Target, a GIY-YIG nuclease family protein from Rhodobacterales: MAIDRRAARAAWKQRDEIWTIYAARTGGQVWVGVTRDVEAIRNRLSFTLRMQDCRTKGMQAAWDGNLEIEALEELDPTLSPMARRDTAQERRDHWCETLGATAIEA

Starting binder, a 126-residue nanobody: QVQLVESGGGLVQAGGSLRLSCAASGRTLDNYTIGWFRQAPGKEREIVGAINWKYGVPYYADSVRGRVTISRDYAQNTVYLQMNSLKPEDTAVYYCAAVELGVFRYYLGEDDFDYWGQGTQVTVSS

Backbone model:
Amino acid sequence: MAIDRRAARAAWKQRDEIWTIYAARTGGQVWVGVTRDVEAIRNRLSFTLRMQDCRTKGMQAAWDGNLEIEALEELDPTLSPMARRDTAQERRDHWCETLGATAIEA
Amino acid sequence: QVQLVESGGGLVQAGGSLRLSCAASGRTLDNYTIGWFRQAPGKEREIVGAINWKYGVPYYADSVRGRVTISRDYAQNTVYLQMNSLKPEDTAVYYCAAVELGVFRYYLGEDDFDYWGQGTQVTVSS
């Protein structure tokens, strides 16, 4: 069955359920995670790094006072919840391999 | 302004291979997504796949998964579509398209792309 791409685009623009694979960069190192809200992740990582309480593996030790967040890939919002979770893990791991990055656990 | 020129189309027998090229000019492709589309007679234009220019990461439509490879030559500002195991149903005009978008969005369709080439015909005989 063909997917109606116009309808999917409209749903994307009006929903906050778009899962995004993102890169976080600091200290010359790269991490890749999945989020439903890129700005929320930017704010949370920035805050916890400033408080010396970032639990992302290796990120606190690498932190150089700067944090860059880059959106890499938005997942298909029409996937079932299970398919979306599996796809997110697959795509996160692919980007980790591509960028030489550490995976951020959800 | 981005100008795109496709080349490499032609007639090929089923089971054969063909490589299409998309040469871009007018500016660098930093923060661009480059897509390949095709339109068979009587059908809507559909995405074949795309590539994130900055990282060279490709994405493929399910209909061609495993049979095509999209790559780019960063220095030559060129994107390629390598098609293998061609079938008569792959007969179509193939288009290269571009949009300034650094993130890949799975639902991208022809309405999301700003720049288009004129197309190159691929005909697969049985």
């Amino acid at each position: 069955m063909a997917i109606d791409r116009r309808a999917a685009r409209a749903a994307w623009k009006q929903r906050d359920e778009i899962w995004t694979i993102y890169a976080a960069r600091t200290g010359g190192q790269v991490w890749v995670g999945v989020t439903r809200d890129v700005e929320a992740i930017r704010n949370r990582l920035s805050f916890t790094l400033r408080m010396q309480d970032c639990r992302t593996k290796g990120m606190q030790a690498a932190w150089d006072g700067n944090l860059e967040i880059e959106a890499l890939e938005e997942l298909d919002p029409t996937l079932s919840p299970m398919a979306r979770r599996d796809t997110a893990q697959e795509r996160r791991d692919h980007w980790c391999e591509t960028l030489g990055a550490t995976a951020i656990e959800a | 302004q981005v100008q795109l020129v496709e080349s490499g189309g032609g007639l090929v027998q089923a089971g054969g291979s063909l490589r299409l090229s998309c040469a871009a000019s007018g500016r660098t492709l930093d923060n661009y997504t480059i897509g390949w589309f095709r339109q068979a007679p009587g059908k809507e234009r559909e995405i074949v796949g795309a590539i994130n220019w900055k990282y060279g990461v490709p994405y493929y439509a399910d209909s061609v998964r495993g049979r095509v490879t999209i790559s780019r030559d960063y220095a030559q500002n060129t994107v390629y579509l390598q098609m293998n195991s061609l079938k008569p149903e792959d007969t179509a005009v193939y288009y290269c398209a571009a949009v300034e978008l650094g993130v890949f969005r799975y639902y991208l369709g022809e309405d999301d792309f700003d720049y288009w080439g004129q197309g190159t015909q691929v005909t697969v005989s049985s």

The site centred on a target strand running from Glu70 to Glu74, the loop after it, and a helix carrying Trp95 and Leu99. The nanobody's CDR2 lay against the helix and the start of the strand, while CDR3 followed the strand and also reached target Arg9. Numbering is sequential along each chain, not by an antibody scheme. All structures and outcomes here came from a structure prediction model, and none was tested experimentally. Each step was made from, and compared with, the best design so far, called the baseline.

The first step changed Val57 to Gly in CDR2, and with glycine in place the binder was predicted to bind far worse. The valine had rested against target Trp95, and without it the model could not place the nanobody reliably. Glycine both removes a hydrophobic side chain and frees the backbone, so either effect could have been responsible.

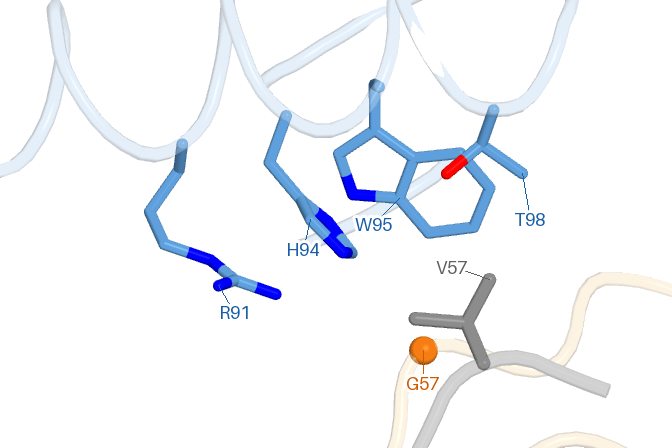
Val57 to Gly on the baseline pose, with the old side chain gray, the new residue orange, and target Arg91, His94, Trp95 and Thr98 blue. Only one of the repeated predictions is pictured each time, with dashes for its possible hydrogen bonds; the text counts only contacts that most of the models share.

As for Gly109 to Arg in CDR3, predicted binding was about the same as the baseline's. Neither residue made a lasting contact with the target. Elsewhere, binder Val57 picked up target Thr98 while binder Val103 lost target Leu72. The substitution was not kept.

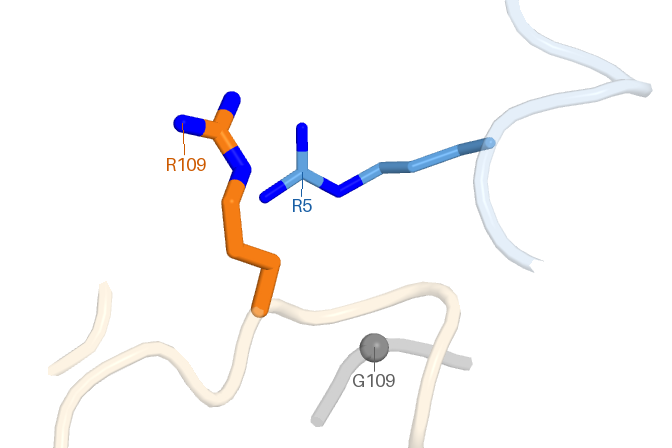
Gly109 to Arg, shown with target Arg5.

With Asp112 changed to Tyr in CDR3, the binder's grip was expected to stay much as it was. The aspartate had formed a salt bridge with target Arg9, whereas the tyrosine found no regular partner. That suggested the bridge was dispensable, but the baseline stayed unchanged.

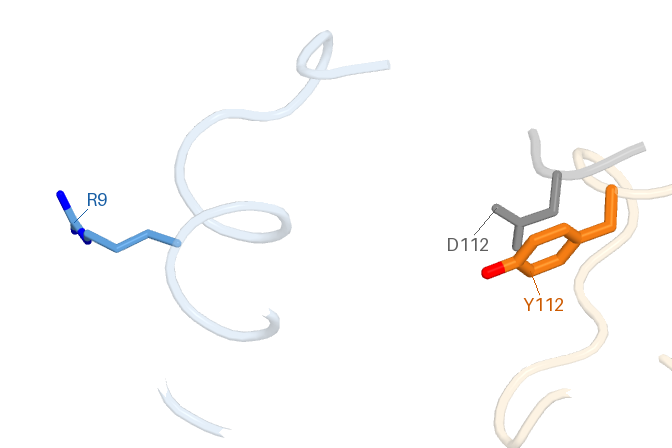
Asp112 to Tyr, shown with target Arg9.

For Asp112 to Ser, the model expected binding to fall sharply, and it gave no dependable pose. It would be tempting to blame the missing bridge to target Arg9, but tyrosine had lost that too at no apparent cost. The contacts did not explain the difference.

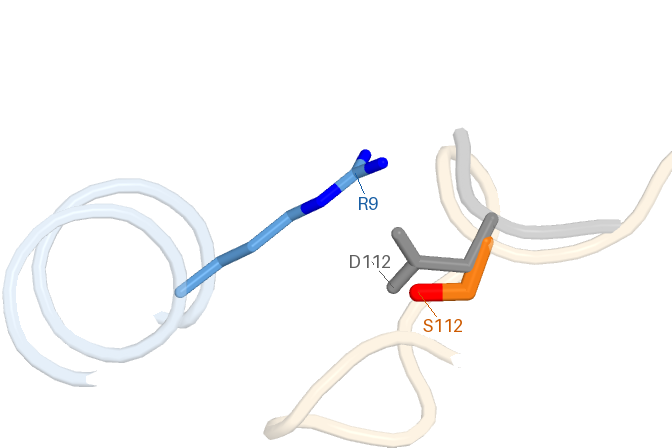
Asp112 to Ser on the baseline pose, with target Arg9.

The Tyr55 to Val mutant in CDR2 had greatly diminished predicted binding. The tyrosine had hydrogen-bonded to target Arg25 and Glu70 while lying against Glu70, Leu72, Trp95 and Leu99. With valine, the complex could not be modelled with confidence. A short side chain with no hydroxyl probably could not span strand and helix in the same way.

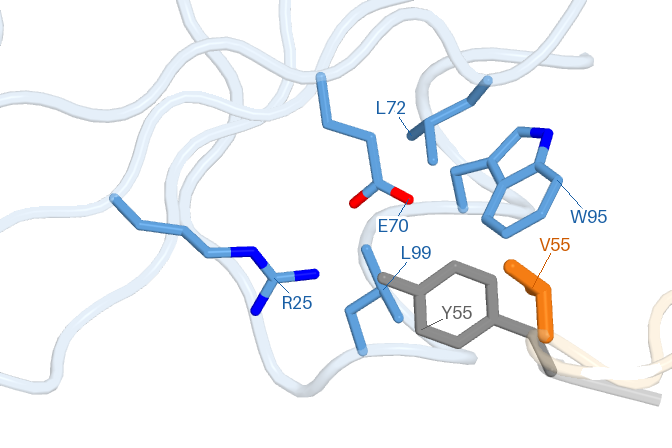
Tyr55 to Val on the baseline pose, with target Arg25, Glu70, Leu72, Trp95 and Leu99.

With Tyr106 to Arg in place in CDR3, the binder was predicted to bind better, and this became the baseline. The tyrosine had leaned on target Asp76, a contact that binder Tyr107 now took over. The arginine itself sat near target Arg91, a like charge, so its own contacts did not account for the gain. A positive charge may have suited the acidic stretch of target Glu73, Glu74 and Asp76, or removing the ring may have let its neighbour settle.

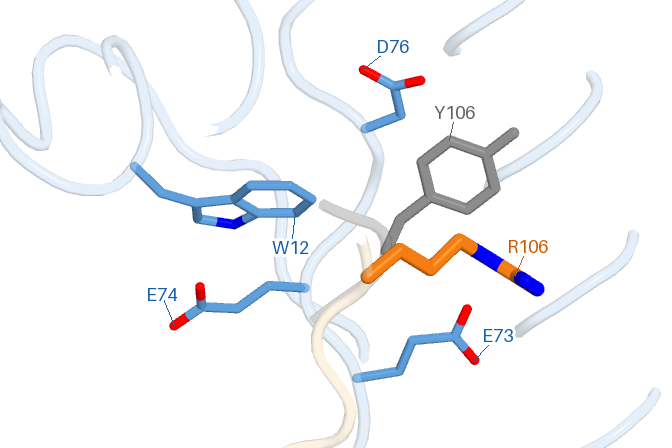
Tyr106 to Arg, with target Trp12, Glu73, Glu74 and Asp76.

Turning to Leu108 to Asp in CDR3, the modelled binding was far looser. Leucine had only grazed target Arg9, yet the aspartate variant had no trustworthy pose. So slight a contact did not explain the loss, though the leucine may have helped to support the shape of CDR3.

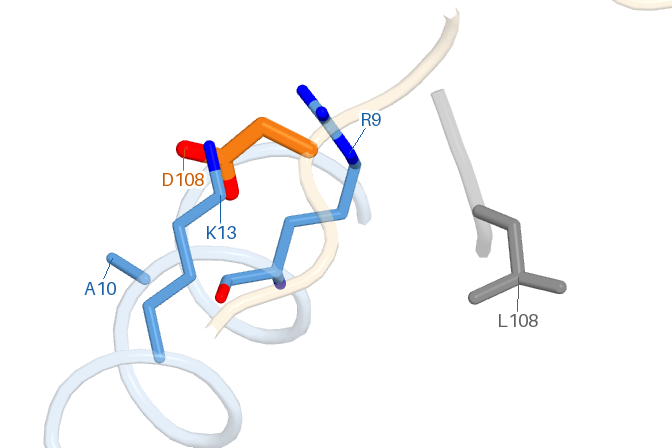
Leu108 to Asp on the baseline pose, with target Arg9, Ala10 and Lys13.

Once Phe104 was changed to Gly in CDR3, the binder's hold was expected to loosen greatly. Phe104 had made backbone-to-backbone hydrogen bonds with target Leu72 and Glu74 and rested against Glu73. Glycine can form the same bonds in principle, but the model found no convincing arrangement. The larger residue probably helped hold the backbone in position for that strand-like pairing.

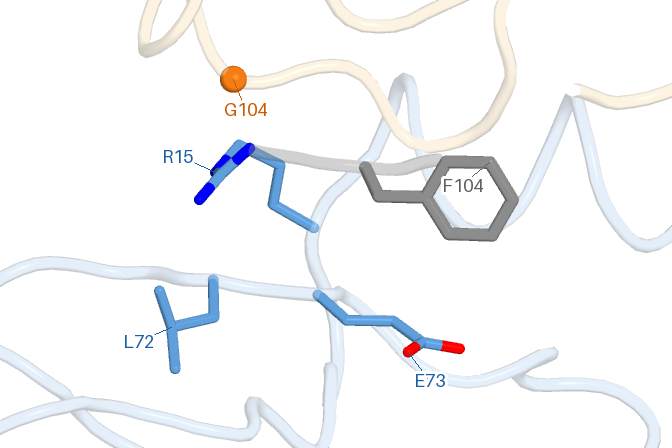
Phe104 to Gly on the baseline pose, with target Arg15, Leu72 and Glu73.

For Arg106 to Ser, the model expected binding to hold roughly level. Serine removed the like charge near target Arg91 and just brushed Glu73. Binder Tyr107 gained target Leu75 and Pro77, and binder Val57 gained target Thr98. Arginine stayed in the baseline, but the tie suggested that the earlier gain owed more to removing tyrosine than to adding charge.

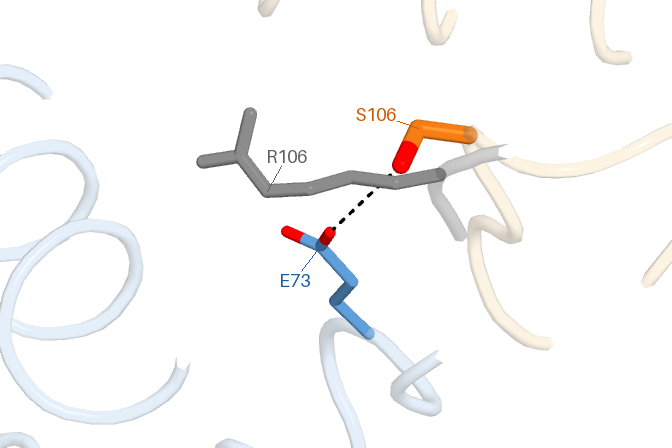
Arg106 to Ser, with the old binder laid onto the new pose and target Glu73 drawn.

In the Tyr55 to Thr mutant, computed binding was severely diminished, and no reliable pose emerged. Threonine offered a hydroxyl, but presumably on too short a side chain to replace the hydrogen bonds to target Arg25 and Glu70 or to cover Leu72, Trp95 and Leu99. Together with the valine result, this pointed to a need for tyrosine's reach and ring.

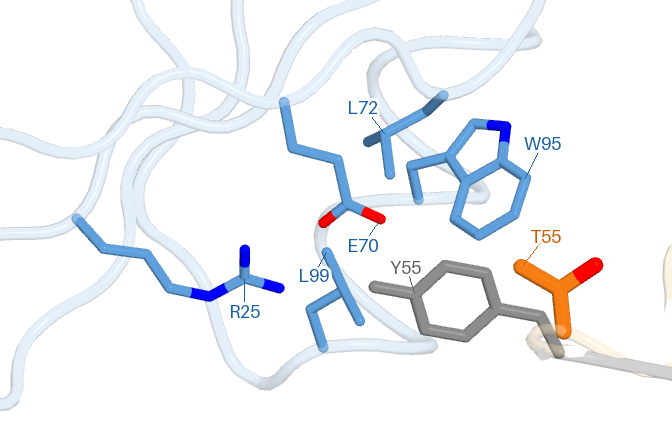
Tyr55 to Thr on the baseline pose, with target Arg25, Glu70, Leu72, Trp95 and Leu99.

With Arg105 to Asp in CDR3, the binder was predicted to bind worse. In this baseline the arginine had formed a salt bridge with target Glu74 and lain against Trp12, though close to the like charge of Arg15. Aspartate bridged to target Arg9 instead, but put a negative charge beside Glu74. The pose shifted, adding hydrogen bonds from the backbone of binder Pro58 to target Arg91 and between the backbones of binder Arg106 and target Glu74, while binder Val57 met target Thr98. These gains apparently did not make up for losing the arginine.

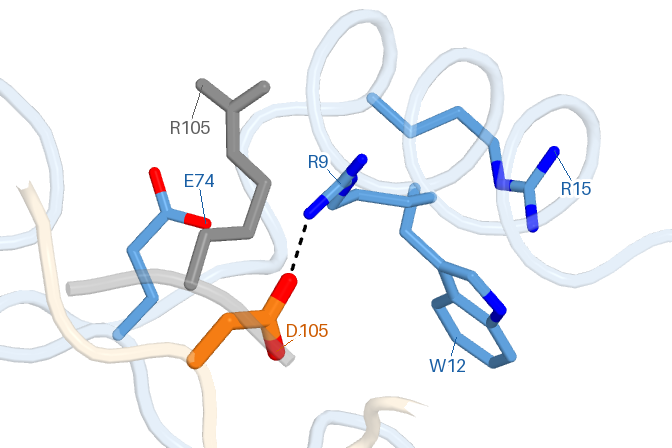
Arg105 to Asp, with target Arg9, Trp12, Arg15 and Glu74.

As for Asn52 to Tyr in CDR2, the variant was predicted to bind far more tightly, and it became the baseline with Arg106 carried along. Asparagine had made no consistent contact, whereas tyrosine settled against target Trp95. Binder Val57 also reached target His94, and binder Tyr107 spread onto target Leu75 and Pro77. The new ring likely buried more of the tryptophan's broad nonpolar surface, extending the patch formed by binder Tyr55 and Val57.

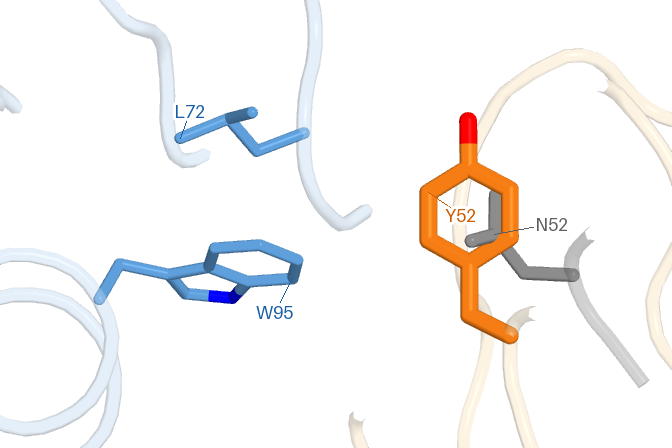
Asn52 to Tyr, with target Leu72 and Trp95.

With Phe104 changed to Arg, the hold on the target was expected to become much looser. By now the phenylalanine touched target Trp95 as well as Glu73, and still paired with the backbone of Leu72 and Glu74. Arginine kept no stable contact. The pose moved, separating binder Val57 from target His94, and costing binder Arg105 its packing on target Glu74 and binder Arg106 a salt bridge it had acquired with target Glu73. A charged, flexible side chain seemed poorly suited to this spot beside the tryptophan.

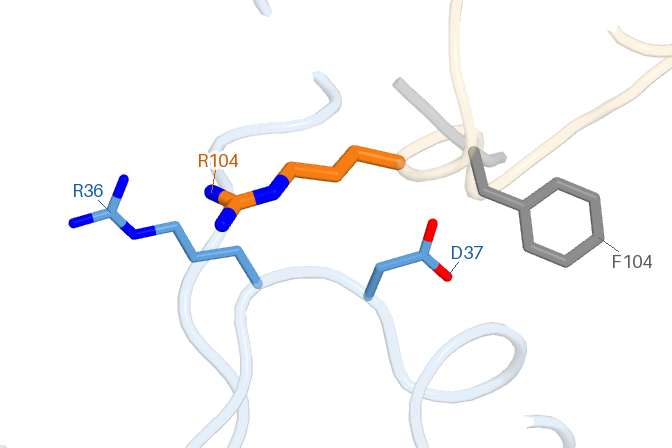
Phe104 to Arg, with the old binder laid onto the new pose and target Arg36 and Asp37 drawn.

For Arg105 to His, the model expected binding to fall. Histidine still touched target Glu74, and it both contacted and hydrogen-bonded to Arg9, but the Glu74 salt bridge was gone. Binder Asp111 gained packing and a hydrogen bond to the backbone at target Arg5, while approaching the like charge of target Asp4. Histidine is mostly uncharged at neutral pH, and since both replacements at 105 lost the same bridge, that charge pair probably mattered.

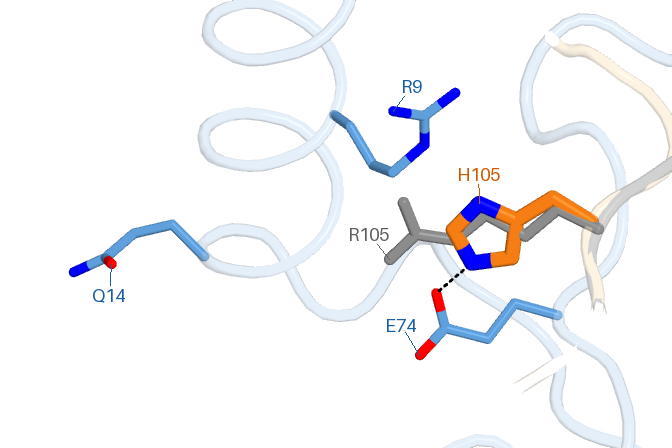
Arg105 to His, with target Arg9, Gln14 and Glu74.

The Arg106 to Ser mutant, this time made with Tyr52 present, had diminished predicted binding. Here the arginine had a salt bridge with target Glu73 and lay against Arg91 despite their shared charge. Serine kept neither, and binder Val57 lost target His94. The same substitution had been neutral earlier, plausibly because the arginine had not yet formed those contacts.

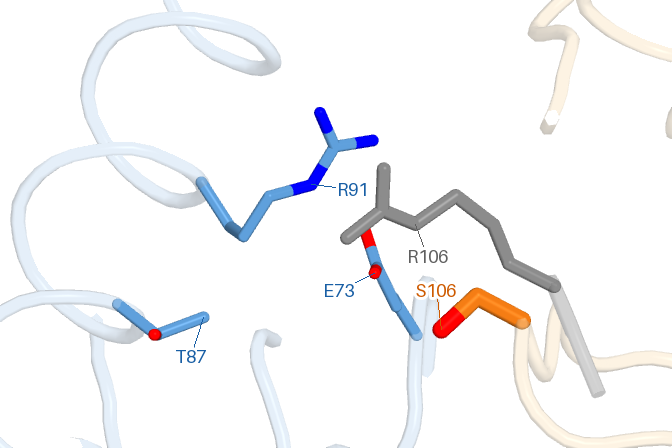
Arg106 to Ser, with target Glu73, Thr87 and Arg91.

With Val103 to Gly in CDR3, the binder was predicted to bind far worse. Valine had nestled along target Ala71, Leu72, Glu73 and Glu74, while glycine only skimmed the first two. The pose shifted and binder Tyr107 came away from target Leu75 and Pro77, suggesting that the valine helped seat the rest of CDR3.

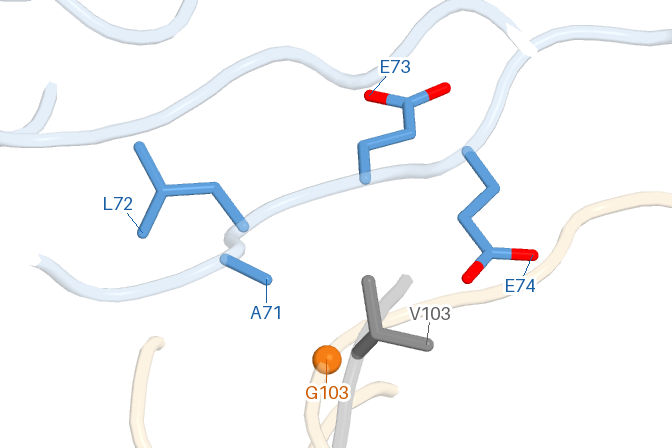
Val103 to Gly, with target Ala71, Leu72, Glu73 and Glu74.

The best design overall carried Tyr106 to Arg and Asn52 to Tyr. It was predicted to bind far better than the starting nanobody, with a confidently modelled interface.

Final sequence: QVQLVESGGGLVQAGGSLRLSCAASGRTLDNYTIGWFRQAPGKEREIVGAIYWKYGVPYYADSVRGRVTISRDYAQNTVYLQMNSLKPEDTAVYYCAAVELGVFRRYLGEDDFDYWGQGTQVTVSS

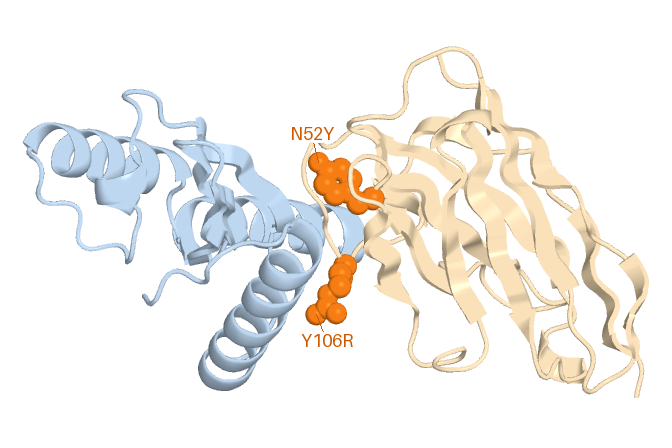
The final complex, with the target pale blue, the binder pale orange, and the side chains that differ from the start as orange spheres.

Against the target's helix, the predictions favored aromatic and hydrophobic side chains in CDR2. Binder Tyr52, Tyr55 and Val57 gathered around target Trp95, with Tyr55 also hydrogen-bonding to target Arg25 and Glu70. Along the strand, they favored Val103 and Phe104 in CDR3 for close packing and backbone pairing, followed by Arg105 opposite target Glu74 and, once Tyr52 was present, Arg106 opposite target Glu73. Binder Lys54 paired with target Glu70 and binder Tyr107 covered the target loop from Leu75 to Pro77, although neither was varied.

The changes to avoid, going by the predictions, were shrinking binder positions 55, 57, 103 or 104, putting arginine at 104, and removing the positive charge at 105. Aspartate at 108 and serine at 112 were also strongly disfavored, so a position with a slight or seemingly dispensable contact was not necessarily free to change.